Q: The target is holo-[acyl-carrier-protein] synthase from Leifsonia xyli subsp. xyli: MIAGIGVDVVDLARFGRSLARTPALRDRLFTEAERGLPVHSLAARFAAKEALIKALGGSEGVRWHDLEIVSDEERNPAFVLRNVVERQALERGIAHIHVSMSHDAGIATAFVVLERDS

The starting design is a 90-residue minibinder: MSAKELLERLIRFVEENRDDPEAVKKAVLEFARAVVGNSDEDVIRVELEGAPGNDVHIDRDNETDTYSIFVRVGSDPTLYIVPASELRKR

Computed backbone of the complex, before any changes:
């Protein structure tokens, strides 16, 4: 059963300019494992984190580092949730989190689907 | 005034003053003081329904005793990091 859906779009040029203008932004938004990625990948991950928050219906108590995107064994993106957001997902019975990311035409976008076991 | 009403005012101010980063920073700090002063939470997010790409996320880093204030207006993100004393009187 689908328990939530979220989508977000990030302007690549604006996002890149923000990272350049405020170097600390990279550290605040992304974990150590994520920070070394190119700007277009960081923008897609930011979009994915925003999309997850929308799919959950809010972000109370959620910190950016609690939301990490990793590559699974097949190089597909997957979320690792920690702390408050991990507990919120468990309390809602979220069994699967699906994420797809893309960048083209000057934007990065991400789509998140949350599933409960029915 | 609610946090959502304060965010609406901040968004208008930022849109009208994009070429004055010092004025924008001052407005963001005034917003953050009001919101942080009315909450005991270390993490605060304010967003508007029907206005995507306009939100503020404020979180306290207890190791450095600072707040980070992440602001999006018109999908344009900006981050401010300030000592916690700038937002709380203690």
């Amino acid at each position: 059963m689908i328990a939530g859906i979220g989508v977000d779009v990030v302007d690549l040029a604006r996002f890149g300019r923000s990272l350049a203008r405020t170097p600390a932004l990279r550290d605040r938004l992304f974990t150590e494992a994520e920070r070394g990625l190119p700007v277009h990948s960081l923008a897609a991950r930011f979009a994915a984190k925003e999309a997850l928050i929308k799919a959950l219906g809010g972000s109370e108590g959620v910190r950016w580092h609690d939301l990490e995107i990793v590559s699974d064994e097949e190089r597909n993106p997957a979320f690792v949730l920690r702390n408050v957001v991990e507990r919120q997902a468990l309390e809602r019975g979220i069994a699967h989190i699906h994420v797809s990311m893309s960048h083209d035409a000057g934007i990065a976008t991400a789509f998140v689907v949350l599933e409960r076991d029915s | 005034m609610s946090a959502k009403e304060l965010l609406e005012r901040l968004i208008r101010f930022v849109e009208e003053n994009r070429d004055d980063p010092e004025a924008v920073k001052k407005a963001v700090l005034e917003f953050a003081r009001a919101v942080v002063g009315n909450s005991d939470e270390d993490v605060i997010r304010v967003e508007l329904e029907g206005a995507p790409g306009n939100d503020v996320h404020i979180d306290r880093d207890n190791e450095t005793d600072t707040y980070s204030i992440f602001v999006r207006v018109g999908s344009d993100p900006t981050l401010y990091i300030v000592p916690a004393s700038e937002l709380r009187k203690r």

What is the site like?

A: The target offers hydrophobic side chains, including Phe15, Leu25, Leu29, Phe46 and Trp64, among acidic Asp8, Asp11 and Glu50 and basic Arg14, Arg21, Arg28 and Arg63. All structures and binding effects here come from computation, not experiment.

Q: What happens with glutamate in place of Asp59, on binder strand 2, which forms a salt bridge with target Arg63?

A: The swap is predicted to be strongly beneficial, and this design becomes the template, the base for further swaps and comparisons. Glu59 lies against Arg63 and hydrogen-bonds to the backbone of target Trp64. Its extra methylene probably supplies the reach.

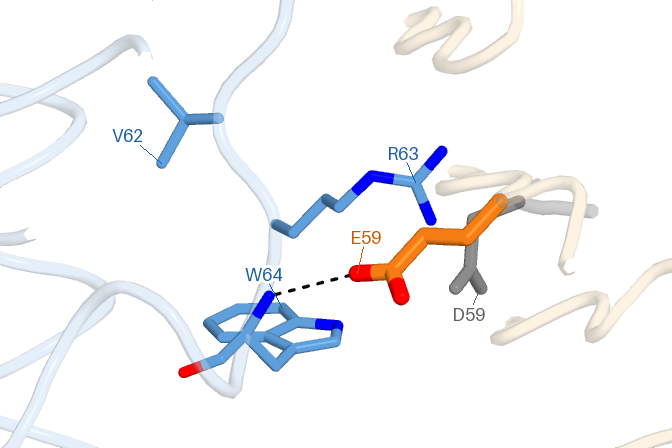
Glutamate in place of Asp59 near target Arg63 and Trp64, with the old side chain gray, the new one orange and target residues blue. Here and below, any dashes link polar atoms that lie close in one sampled model; the text counts only contacts that most of the models share.

Q: What about glutamate in place of Phe70, with asparagine in place of both Arg72 and Asp76? On the target, Phe70 touches Leu25, Arg28, Leu29 and Trp64, Arg72 pairs with Asp8 and Glu50, and Asp76 hydrogen-bonds to Ser18.

A: Together they are predicted to be strongly deleterious, and the binder cannot be placed reliably. Putting charge against hydrophobic residues and removing salt bridges could both contribute.

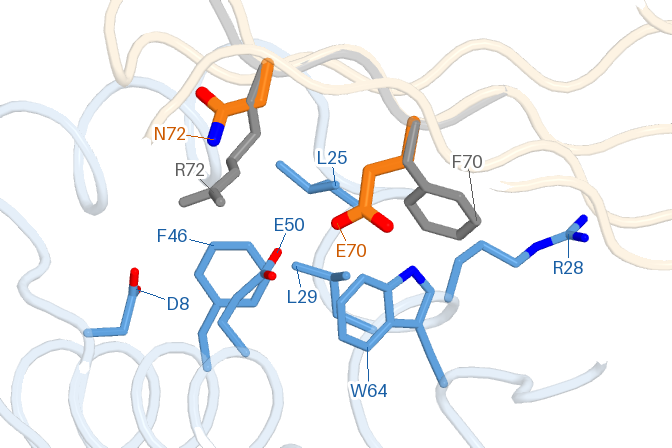
Glutamate in place of Phe70 and asparagine in place of Arg72, overlaid on the template's pose near target Asp8, Glu50 and Trp64.

Q: And tyrosine in place of Arg60, valine in place of Phe70 and aspartate in place of Thr78? Arg60 has a backbone hydrogen bond to target Arg63, Phe70 covers that hydrophobic patch, and Thr78 has no steady partner.

A: This design is predicted to be beneficial and becomes the template. Tyr60 keeps the backbone bond, Val70 meets target Phe46 and Trp64, and Asp78 forms a salt bridge with target Arg14. The added charge pair may help, but no swap can be credited alone.

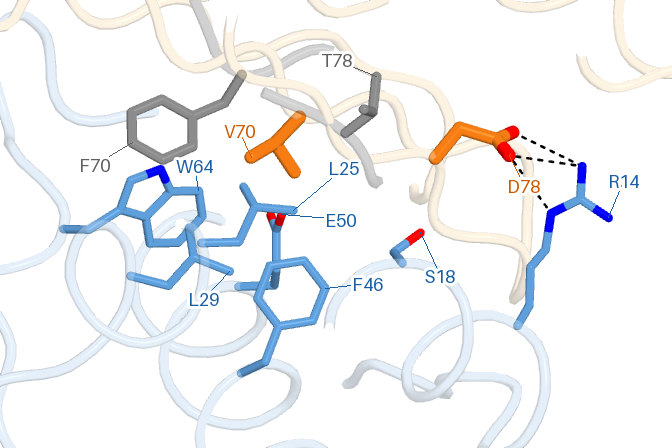
Valine in place of Phe70 and aspartate in place of Thr78, with target Arg14, Phe46 and Trp64.

Q: Suppose we put tyrosine in place of Arg45, asparagine in place of Asp55 and phenylalanine in place of Arg72. Both arginines pair with target Glu50, while Asp55 sits near that like charge.

A: The combination is predicted to be strongly deleterious. Tyr45 rests on target Ile53 and Ser59, Phe72 meets target Phe46, and Asn55 only grazes Glu50. Aromatic packing apparently cannot replace the salt bridges.

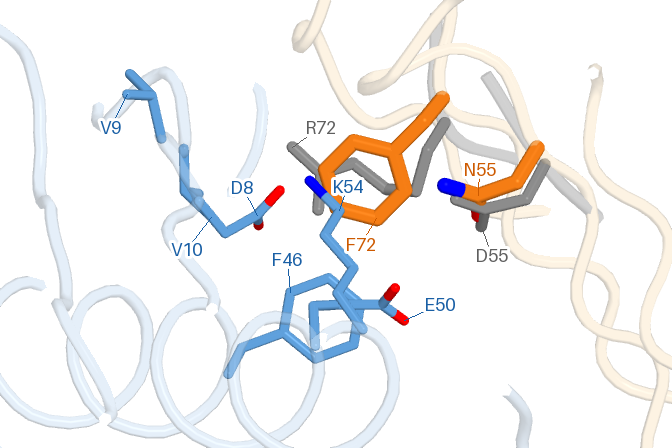
Phenylalanine in place of Arg72 and asparagine in place of Asp55, with target Asp8, Phe46 and Glu50.

Q: How about asparagine in place of Asp55, arginine in place of Glu59 and glutamate in place of Asp76? On the target, Asp55 neighbors Glu50, Glu59 holds Arg63 and Trp64, and Asp76 touches Arg14 near Asp11.

A: That is predicted to be deleterious. Asn55 hydrogen-bonds to Glu50, and Glu76 spreads over target Val10, Asp11, Arg14 and Phe15. However, Arg59 approaches target Arg28 and Arg63, and binder Tyr60 loses its backbone bond. Repulsion may outweigh the gains.

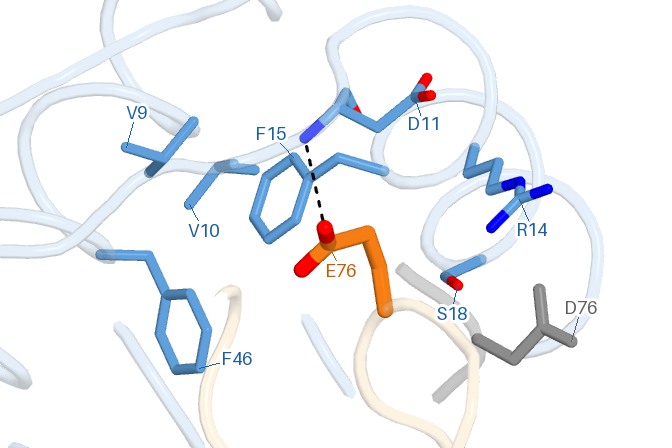
Glutamate in place of Asp76 near target Asp11, Arg14 and Phe15, with the old binder overlaid on the new pose.

Q: What of proline in place of Arg45, alanine in place of Asp61 and leucine in place of Ile81? Arg45 pairs with target Glu50, and the other two touch target Arg28, with Ile81 also reaching Thr22, Ala24 and Leu25.

A: These are predicted to be strongly deleterious. The binder sits differently, with Pro45 disengaged, Ala61 on target Asp11 and Arg14, and Leu81 on target Val10 and Phe46. Proline removes a salt bridge and may distort strand 1, though its effect is not isolated.

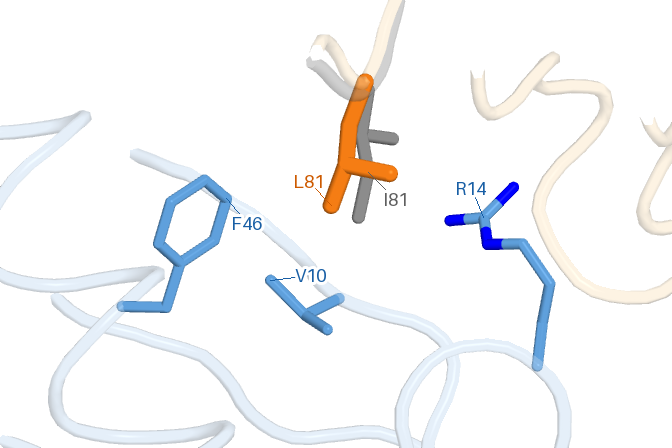
Leucine in place of Ile81 near target Val10 and Phe46, with the old binder overlaid on the new pose.

Q: And aspartate in place of Val43, on strand 1, which lies against target Gly61 and Arg63?

A: It is predicted to be strongly deleterious, although Asp43 keeps both contacts and adds a salt bridge to Arg63. The contacts do not explain this result.

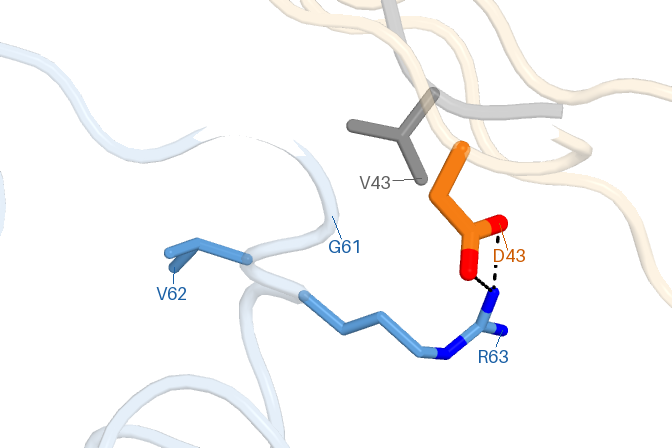
Aspartate in place of Val43, with target Gly61, Val62 and Arg63.

Q: What about aspartate in place of Glu59, which engages target Arg63 and the Trp64 backbone?

A: Going back is predicted to be deleterious. Asp59 scarcely reaches Arg63 and lacks the backbone bond. Since the charge is unchanged, length is the likely reason.

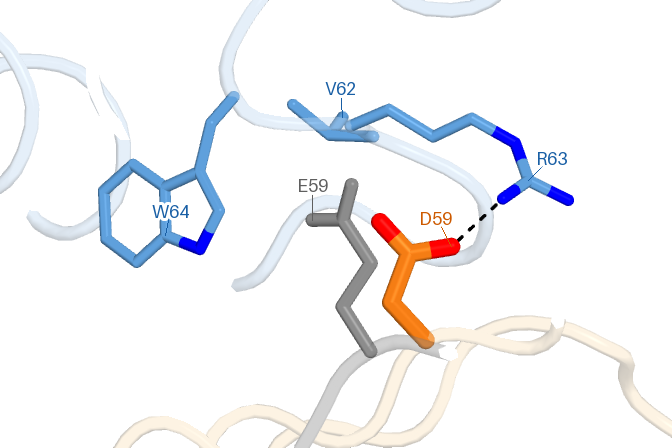
Aspartate in place of Glu59, with target Arg63 and Trp64.

Q: How does isoleucine in place of Pro77 fare? That strand 4 proline touches target Val10, Arg14 and Phe15.

A: The swap is predicted to be beneficial and joins the template. Ile77 nestles against target Phe15, Leu25 and Phe46, with backbone hydrogen bonds to Ser18 and Arg21. Binder Ser75 also gains target Asp11 and Arg14. Isoleucine plausibly helps by offering both hydrophobic bulk and the backbone NH that proline lacks.

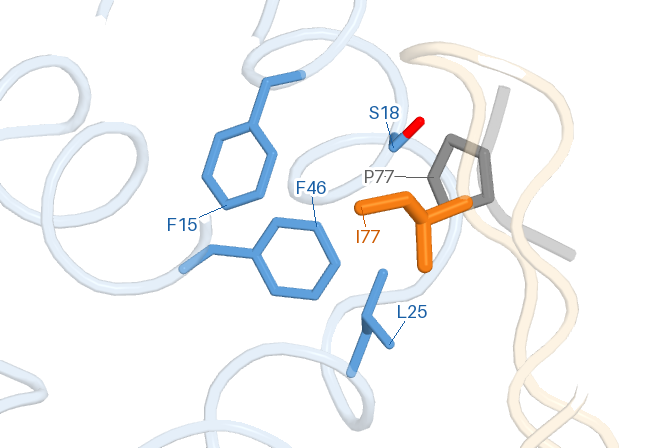
Isoleucine in place of Pro77 near target Phe15, Leu25 and Phe46, with the old binder overlaid on the new pose.

Q: Consider lysine in place of Glu8, isoleucine in place of Ala34 and aspartate in place of Val43. The first two sit in binder helices without steady target contacts, while Val43 touches target Gly61 and Arg63.

A: This design is predicted to be neutral, so the template stays. The helix positions remain unengaged, Asp43 pairs with Arg63, and binder Gly50 and Pro52 pick up target Lys54 and Val9, respectively. Both the template and the accompanying swaps differ from the earlier Asp43 design, so why aspartate is tolerated here is unclear.

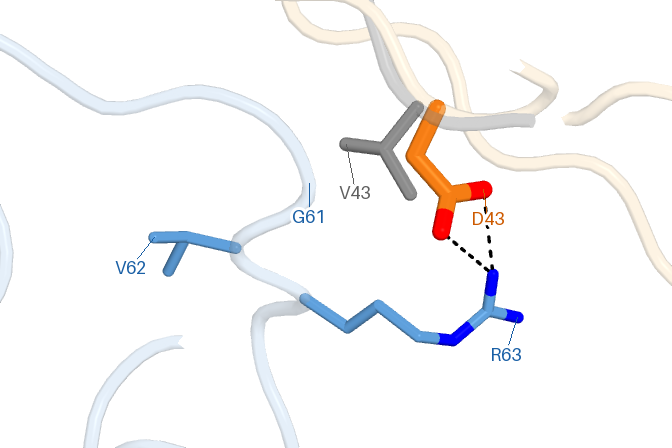
Aspartate in place of Val43, beside target Gly61 and Arg63.

Q: What about arginine in place of Glu59 alone, the partner of target Arg63 and Trp64?

A: Reversing that charge is predicted to be strongly deleterious. No dependable bound arrangement emerges, probably because Arg59 repels Arg63.

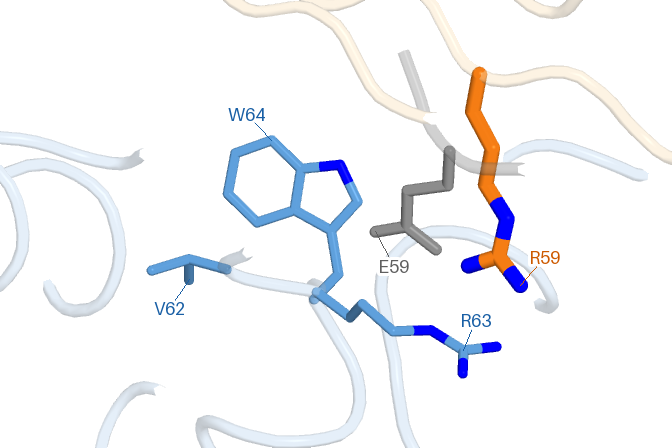
Arginine in place of Glu59, with target Arg63 and Trp64.

Q: And asparagine in place of Ile77, which contacts target Phe15, Leu25 and Phe46?

A: It is predicted to be deleterious. The binder shifts, leaving Asn77 with just a backbone hydrogen bond to target Arg14. A small polar side chain seems poorly matched to the hydrophobic patch.

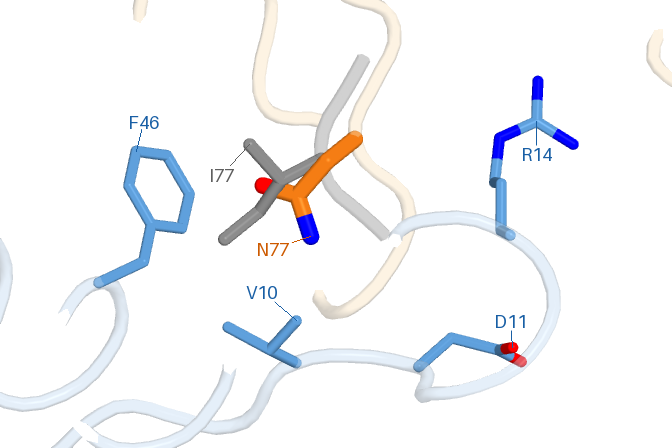
Asparagine in place of Ile77 near target Arg14 and Phe46, with the old binder overlaid on the new pose.

Q: What follows from serine in place of Glu59, tryptophan in place of Ile77 and alanine in place of Asp78? On the target, Glu59 holds Arg63 and Trp64, Ile77 covers the Phe15 patch, and Asp78 now pairs with Arg21.

A: The set is predicted to be strongly deleterious, with no trustworthy placement of the binder. Two salt-bridging acids disappear and tryptophan may be too bulky, but these causes cannot be separated.

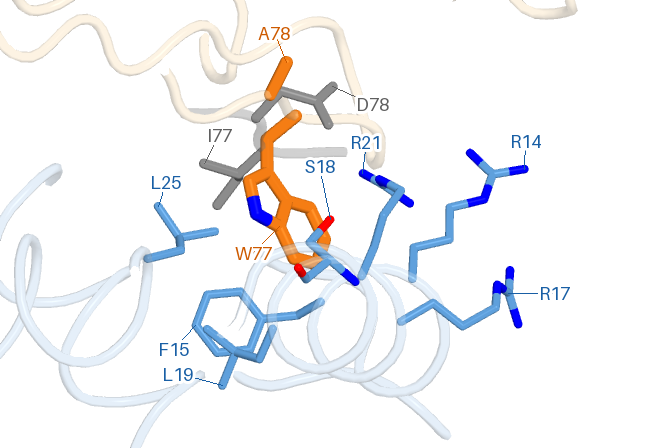
Tryptophan in place of Ile77 and alanine in place of Asp78, overlaid on the template's pose near target Phe15, Arg21 and Leu25.

Q: How about isoleucine in place of Asp55, arginine in place of Ser75 and glycine in place of Leu79? On the target, Asp55 neighbors Glu50, Ser75 touches Asp11 and Arg14, and Leu79 covers Thr22, Ala24, Leu25 and Arg28.

A: The net effect is predicted to be neutral, and the template is unchanged. Ile55 brushes Glu50, Arg75 pairs with Asp11 but approaches Arg14, and Gly79 makes a backbone hydrogen bond to Thr22. Better charge matching may offset the lost packing.

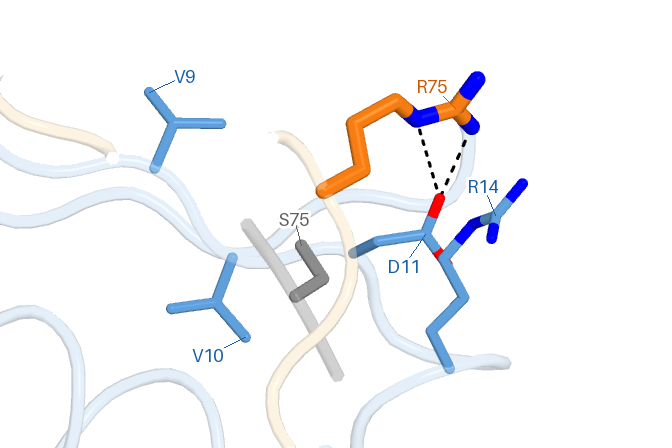
Arginine in place of Ser75, with target Asp11 and Arg14.

Q: What about leucine in place of Arg72? This strand 3 arginine bridges target Asp8 and Glu50, hydrogen-bonds to the Val9 backbone and leans on Phe46.

A: Leucine is predicted to be deleterious. It retains only the Phe46 contact, suggesting that arginine's charged tip matters beyond packing.

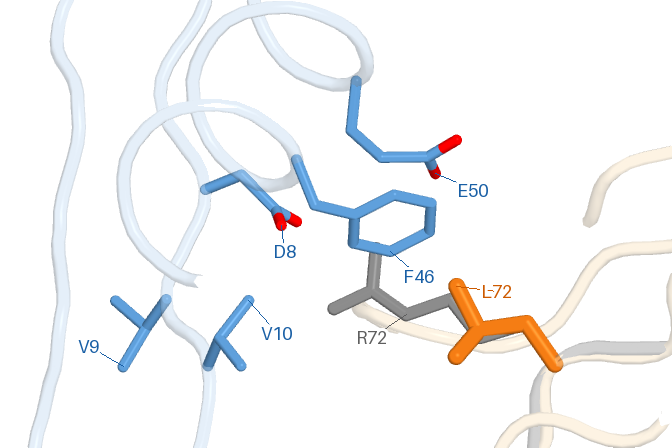
Leucine in place of Arg72, with target Asp8, Phe46 and Glu50.

Q: And glutamate in place of Arg72, facing those same target acids?

A: That swap is predicted to be strongly deleterious. Glu72 still touches target Phe46 but brings negative charge beside Glu50, and binder Ser75 loses target Asp11. Repulsion probably compounds the loss of the salt bridges.

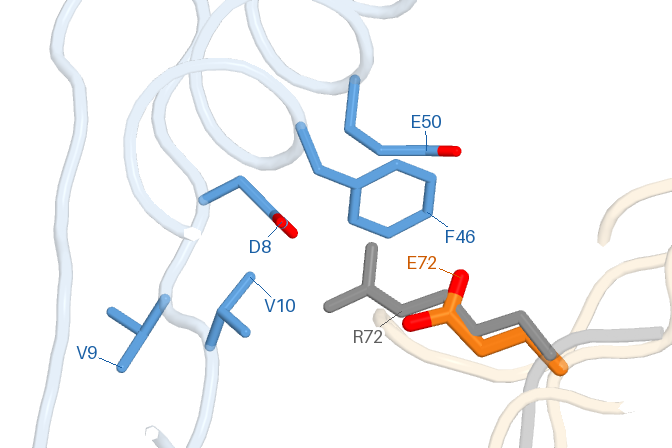
Glutamate in place of Arg72, with target Asp8, Phe46 and Glu50.

Q: What happens with tryptophan in place of Gly50, a binder loop residue with no steady target contact?

A: It is predicted to be strongly deleterious. Trp50 finds no lasting partner either, while binder Val43 loses target Gly61 and Arg63, and binder Arg45 loses its salt bridge to target Glu50. The loop may need glycine's small size or flexibility to position strand 1.

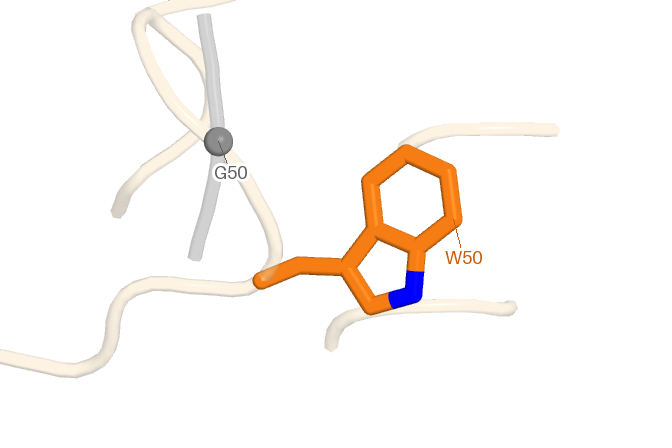
Tryptophan in place of Gly50, with the old binder overlaid on the new pose and no target residue close enough to draw.

Q: And isoleucine in place of Asp76, which now only skims target Arg14 and Ser18?

A: This is predicted to be deleterious. Ile76 settles against Arg14, but the binder shifts: its His57 loses a hydrogen bond to the target Val62 backbone, and its Val70 leaves target Leu29. The cost may lie in that shift.

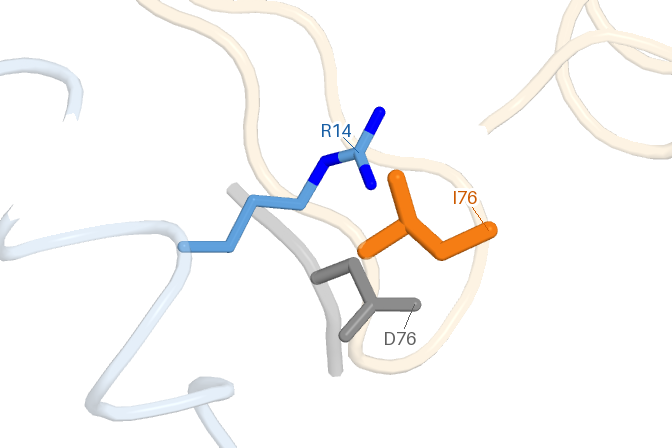
Isoleucine in place of Asp76 near target Arg14, with the old binder overlaid on the new pose.

Q: Which design ranks best overall?

A: It has glutamate in place of Asp59, tyrosine in place of Arg60, valine in place of Phe70, isoleucine in place of Pro77 and aspartate in place of Thr78. Together these are predicted to be strongly beneficial relative to the start, and the interface is modelled with confidence.

Its sequence is: MSAKELLERLIRFVEENRDDPEAVKKAVLEFARAVVGNSDEDVIRVELEGAPGNDVHIEYDNETDTYSIVVRVGSDIDLYIVPASELRKR

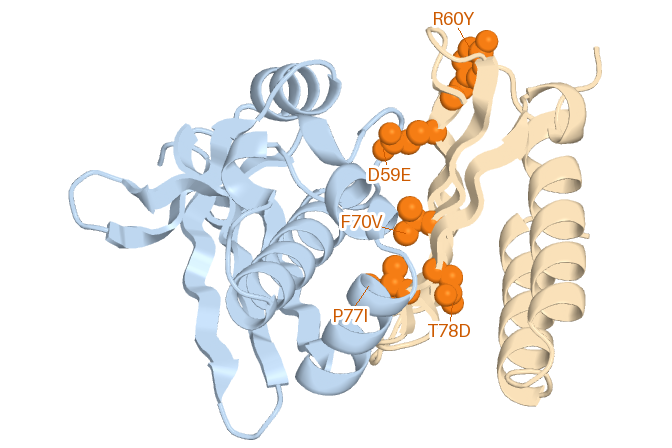
The whole final complex, with the target pale blue, the binder pale orange and side chains that differ from the start as orange spheres.

Q: What does this target want from a binder?

A: The predictions most clearly favor glutamate at binder position 59, reaching target Arg63 and Trp64; arginine at 72, bridging target Asp8 and Glu50; and hydrophobic isoleucine at 77, against target Phe15, Leu25 and Phe46. Evidence from combined swaps also supports arginine at 45 for target Glu50, valine at 70 for target Leu29 and Trp64, and aspartate at 78 for target Arg21.

They disfavor shortening the acid at 59, reversing the charge at 59 or 72, and placing leucine at 72, asparagine at 77 or isoleucine at 76. Valine looks safer than aspartate at 43, and the binder's loop is better with glycine than tryptophan at 50, even though neither steadily touches the target.